Side chains for a minibinder against a Dokdonia dehydratase

The surface this minibinder covers is a stretch of beta strands with flanking loops and helices, where many acidic side chains lie among a few hydrophobic ones. It belongs to a putative pterin-4-alpha-carbinolamine dehydratase from Dokdonia. Nothing here is measured: the structures and the effects on binding are all computed.

Target sequence: MKLTDDQINNRLEDFPDWEYDDNAIHTTIEFENFREVFATMTRIAFECEKMDHHPTWTNTYNELEISLNTHDADGVTEKDFDLAAAIDDILGA

Starting binder, 94 residues long: SEYEQMLADRQAQVEKARGEIAQIEADLAAVAGQLNPEQAKQLGKIEASIVELKGKADTVDLADSAQMFLVLRVRIRLINQSEKLMKSVAETNQ

Modelled complex:
Amino acid sequence: MKLTDDQINNRLEDFPDWEYDDNAIHTTIEFENFREVFATMTRIAFECEKMDHHPTWTNTYNELEISLNTHDADGVTEKDFDLAAAIDDILGA
Amino acid sequence: SEYEQMLADRQAQVEKARGEIAQIEADLAAVAGQLNPEQAKQLGKIEASIVELKGKADTVDLADSAQMFLVLRVRIRLINQSEKLMKSVAETNQ
């Protein structure tokens, strides 16, 4: 279930806004204002609940950093890429 | 007005993105002759992002929030990709 570094890097070819570092995949998103960050985080939160998979994320004013890994696997799994895809879809990527 | 300020802010962000492209292009030119194969792959991704950002910046309707968001999305991707490459090059030169 845990993906190898090569598998992760190959999968990331389809996720140009995400990068692999520190045993997780990450993206940084800049919004125009806090209102749009909070609204978008709410939409992402509903998807996280549907998928039963949740990010580590940090919001500072108009910026959102999202980090995904699978704690039980001690690494990145297909669940992380499934959630990354759902997040990208919400963002309109 | 608040609307006019929004458009001015968006115009400033587009101009900032153009300046960042120019700086990144200069940085890439300085290191292009010394990249290993993995770094060359990273350069290819950066070049693709530059083309995409230039196109979006040239055609964006500043009144369209969705178009503006996509400009910002590609902008931050380009910056992160560039920083990753430059860090890798610096580590190789040590």

Every substitution is in the binder. Each variant is built on the reference, meaning the best design so far, and compared with it.

Problem: What does R10Y, in helix 1, do?

Solution: Predicted affinity decreases sharply, and R10 stays. The arginine lies against the target's E32 and forms a salt bridge with it. With tyrosine, the binder cannot be placed reliably, so the lost charge pairing is only a likely cause.

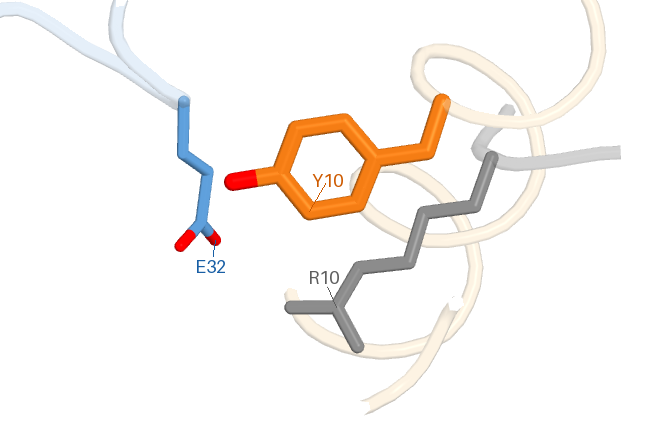
R10Y near target E32, with the old side chain gray, the new one orange and the target's residues blue. Each close-up shows one of several predicted models, with close polar atoms joined by dashes; the discussion ignores those that don't recur across predictions.

Problem: How does I76M, in helix 3, fare?

Solution: It ranks higher and becomes the reference. Both side chains rest on the target's T28, so the contacts leave the gain unexplained. Flexible methionine may settle more easily against the strand.

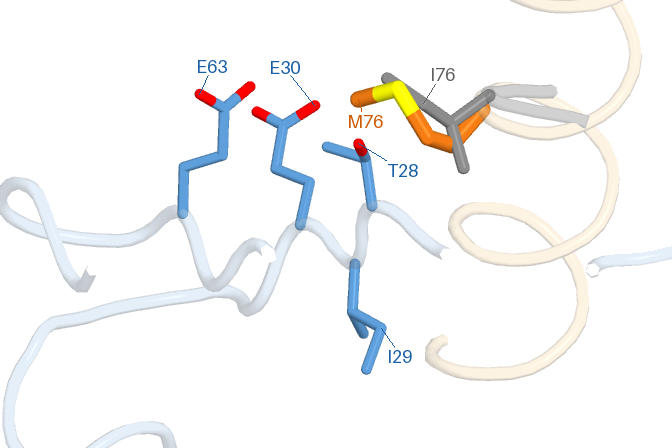
I76M with target T28, I29, E30 and E63.

Problem: What follows from F69V+K84N, both in helix 3?

Solution: The variant ranks lower and is dropped. F69 nestles against the target's I29, F31 and L91, whereas valine reaches only F31. Position 84 merely grazes the target either way. Binder L70 and R73 pick up target G92 and L91 respectively, but R73 loses its hydrogen bond to the backbone of target T28. Poorer hydrophobic coverage is a plausible cause, though neither substitution is tested alone.

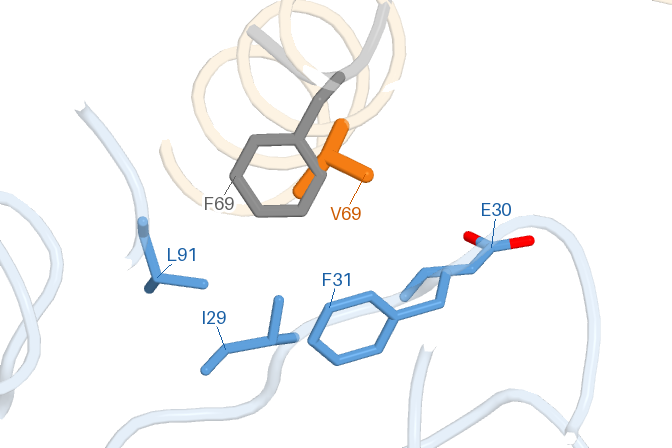
F69V with target I29, E30, F31 and L91.

Problem: And F69I on its own?

Solution: Predicted affinity decreases, so F69 remains. Isoleucine also reaches only target F31, the same shifts occur at binder L70 and R73, and M76 comes away from target T28. Hydrophobic character alone seems insufficient: this patch appears to need the ring's breadth.

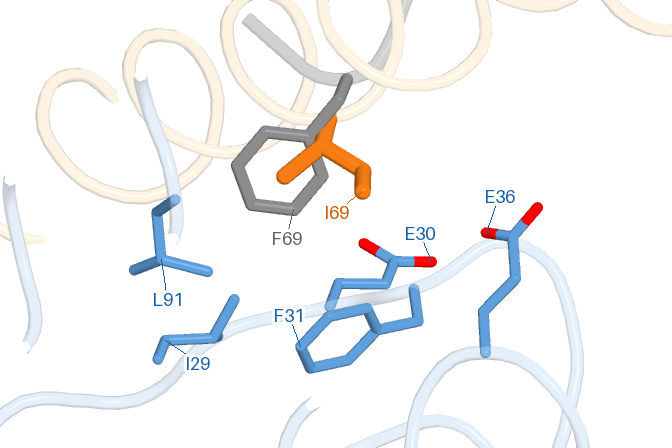
F69I with target I29, E30, F31, E36 and L91.

Problem: Where does Q13K+T92S, in helices 1 and 3, rank?

Solution: Higher, and both substitutions carry forward. Q13 only brushes the target's E30 and E32, while K13 forms a salt bridge with E30. Position 92 has no lasting contact in either form. The new charge pair is the likelier explanation, but the two effects are not separated.

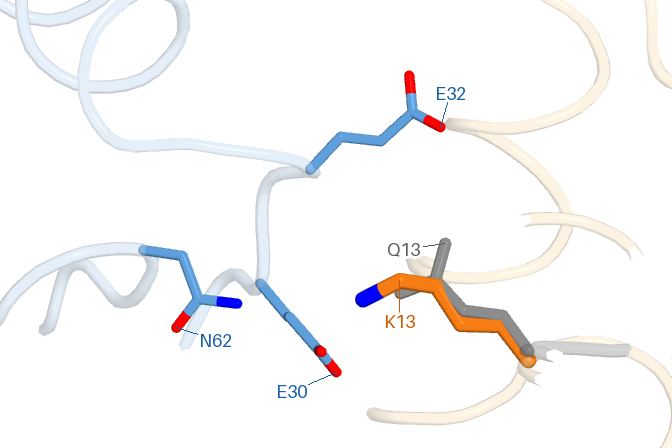
Q13K with target E30, E32 and N62.

Problem: What happens with R73S+R77W in helix 3?

Solution: The variant ranks far lower and is discarded. In the reference, R73 lies along target D17, pairs with D88, and hydrogen-bonds to T27 and the T28 backbone. R77 rests on target P16 and D17 and pairs with the latter. The variant has no dependable bound structure. Removing both positive charges probably undoes this network, though the share of each is unknown.

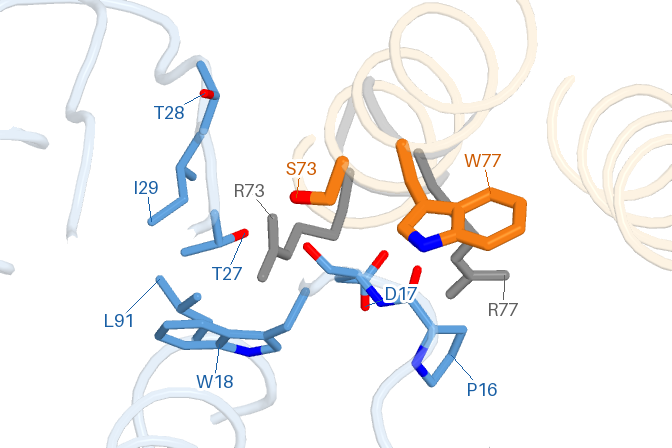
R73S+R77W laid onto the earlier design's pose, with target P16, D17, T27 and T28.

Problem: What is the effect of K41R, in helix 2?

Solution: Predicted affinity is about unchanged, and K41 stays. Lysine forms a salt bridge with the target's E13, while arginine finds no stable partner. That bridge apparently contributes little.

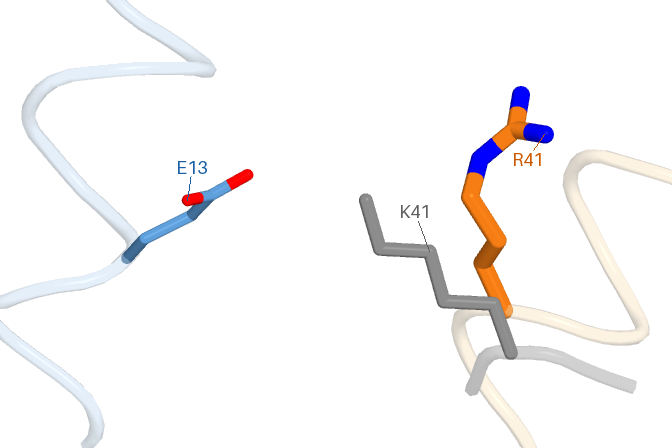
K41R near target E13.

Problem: How does R10K compare with the reference?

Solution: It ranks lower and is set aside. Lysine keeps the salt bridge to target E32 but no longer lies snugly against it, and a new contact between binder R73 and target I29 does not compensate. Together with R10Y, this suggests that both the charge and the shape of arginine matter.

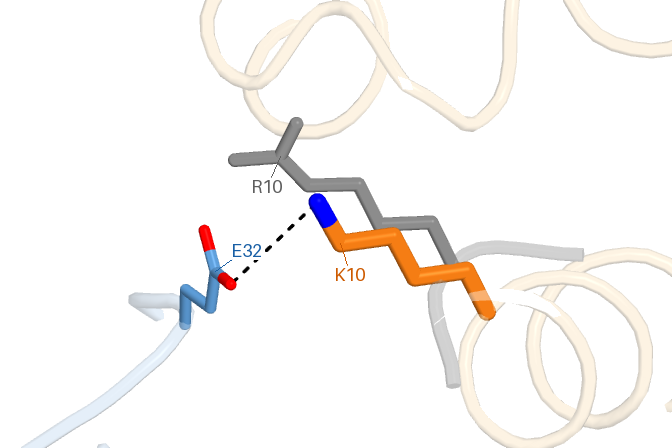
R10K near target E32.

Problem: What about the same exchange in helix 3, R73K?

Solution: Predicted affinity decreases, and R73 is retained. Lysine touches target D17 and L91 and pairs with D17, but gives up the D88 bridge and the hydrogen bonds to T27 and T28. Its single amino group probably cannot span the partners that arginine's broad guanidinium group can.

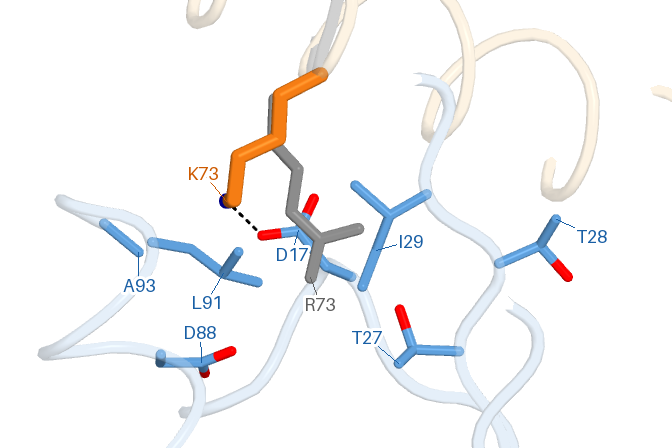
R73K with target D17, T27, T28, D88 and L91.

Problem: What does M68L, in helix 3, bring?

Solution: The ranking is roughly level, so M68 stays. Leucine sits against target E32, which methionine only skims, and binder R73 gains contact with target I29. Nonpolar contact with a charged loop residue may be worth little.

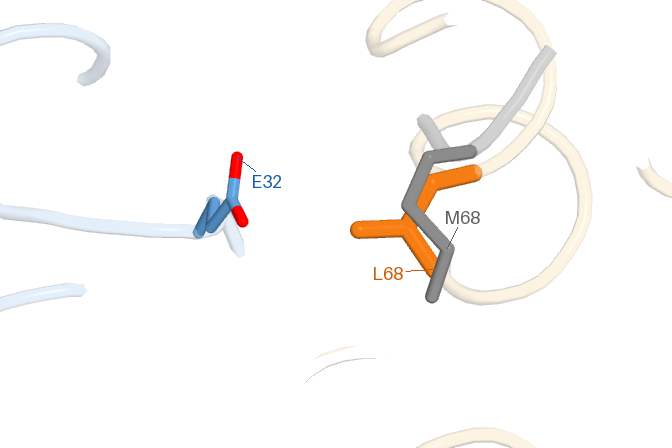
M68L near target E32.

Problem: How does the design respond to M76T?

Solution: Predicted affinity holds about steady, and the reference keeps M76. Methionine rests on target T28, while the smaller threonine just reaches T28 and E30. Since isoleucine contacts T28 yet ranks below methionine, packing alone does not explain this position's preferences.

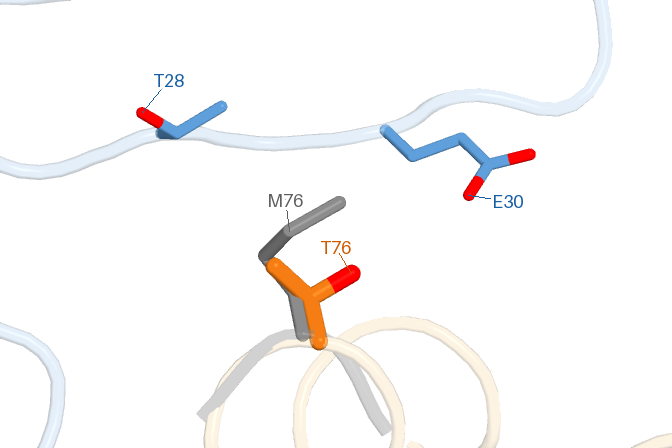
M76T with target T28 and E30.

Problem: What comes of R75K, in helix 3?

Solution: Predicted affinity increases, making this the reference. Either residue forms a salt bridge with target E30, so the differences lie elsewhere. Binder L72 and M76 now lean on E30 and binder K84 pairs with target E19, while the bridge from K41 to target E13 lapses. The slimmer lysine may let helix 3 sit better on the strands.

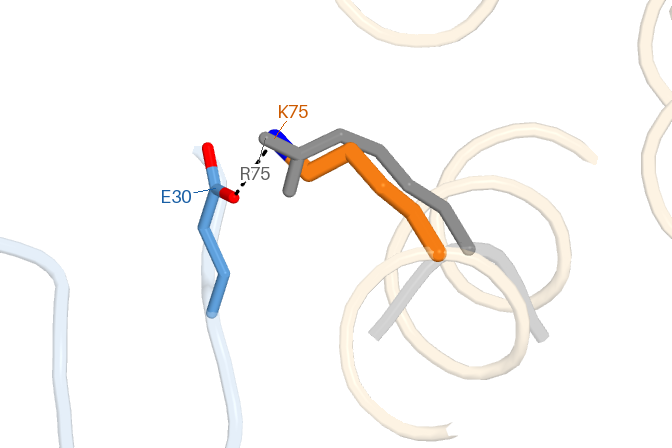
R75K near target E30.

Problem: How does K56L+N80M, in helices 2 and 3, turn out?

Solution: The pair ranks higher, and both are kept. N80 hardly reaches target T28, whereas M80 lies across target W18, E19 and T27. Binder Q42 also gains a hydrogen bond to E19. Position 56 makes no persistent contact before or after. The added packing may explain the gain, although an effect of L56 within the binder cannot be excluded.

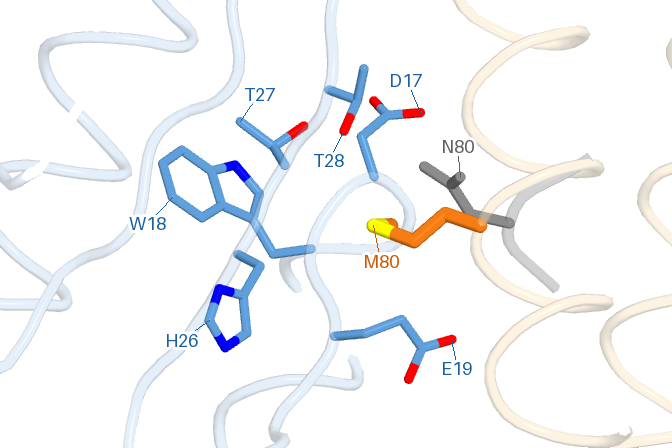
N80M with target W18, E19, T27 and T28.

Problem: What does R73E do?

Solution: Predicted affinity decreases steeply, and the reference stands. Here R73 pairs with both D17 and D88 of the target and hydrogen-bonds to T27 and T28. No trustworthy placement emerges with glutamate, which cannot donate those bonds and is presumably repelled by the aspartates.

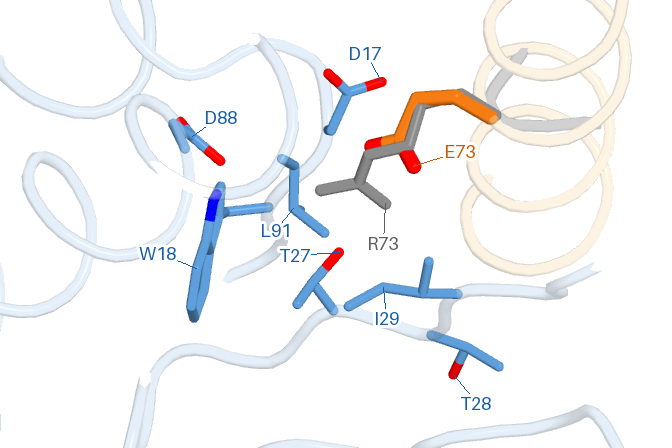
R73E laid onto the earlier design's pose, with target D17, T27, T28 and D88.

Problem: Where does M76Y+M80Y land?

Solution: It ranks far lower and is not kept. Y76 preserves contact with target T28 and E30 and adds a hydrogen bond to E30, but Y80 holds only target E19, losing W18 and T27. Also gone are the links from binder Q42, R73 and K84 to target E19, D17 and the Y20 backbone, respectively. The rigid rings may disturb how the helix sits, and either or both could be responsible.

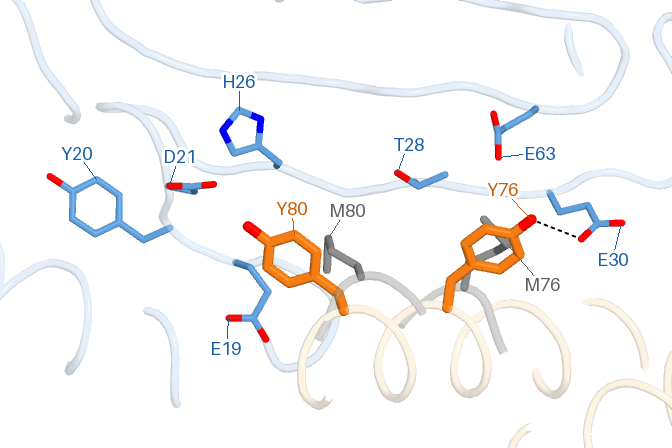
M76Y+M80Y with target E19, Y20, T28 and E30.

Problem: What is the result of K87H, in helix 3?

Solution: The ranking hardly moves, and K87 stays. Lysine's salt bridge to target D21 disappears, and histidine makes no regular contact in its place. This bridge seems dispensable.

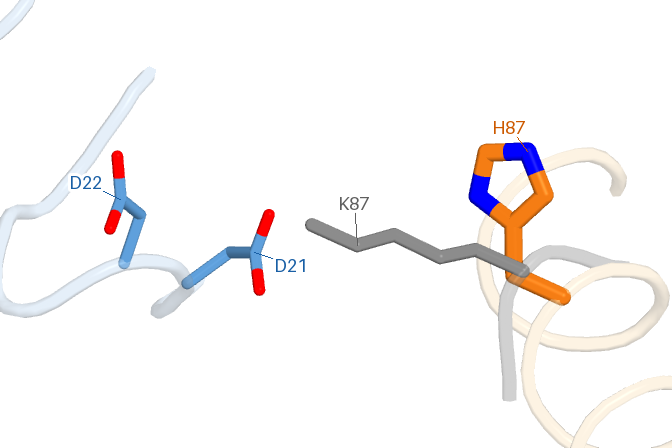
K87H with target D21 and D22.

The best design overall carries Q13K+K56L+R75K+I76M+N80M+T92S. It ranks far higher than the start, and its interface is predicted with confidence.

Final sequence: SEYEQMLADRQAKVEKARGEIAQIEADLAAVAGQLNPEQAKQLGKIEASIVELKGLADTVDLADSAQMFLVLRVKMRLIMQSEKLMKSVAESNQ

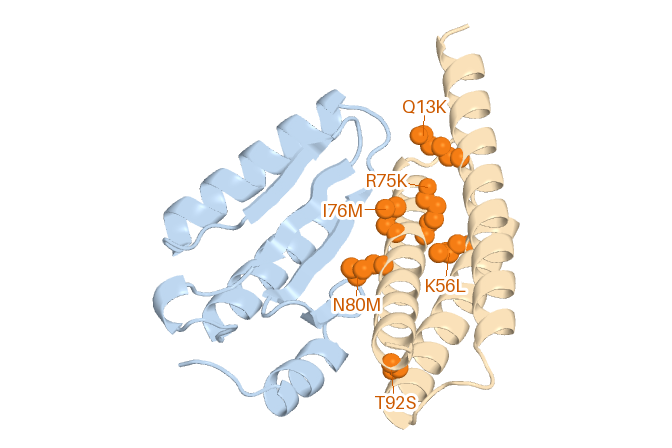
The whole final complex, with the target pale blue, the binder pale orange and the side chains that differ from the start as orange spheres.

What, then, does this target want from a binder? The predictions favor positive side chains of the appropriate shape facing its acids. Arginine suits binder position 73, where it links target D17, D88, T27 and T28, and position 10, against target E32. Lysine is preferred at 75, opposite target E30. Binder K13 and R77, facing target E30 and D17, fit the pattern, though each is changed only alongside another position.

The predictions also favor a broad phenylalanine at binder position 69, over target I29, F31 and L91, and flexible methionines at 76 and 80 along the strands. Threonine does about as well at 76, and the evidence for 80 comes from paired substitutions. They disfavor smaller branched residues at 69, tyrosines at 76 and 80 together, and especially loss of positive charge at 10 or 73. The salt bridges from binder positions 41 and 87 can each be given up with little change in predicted affinity.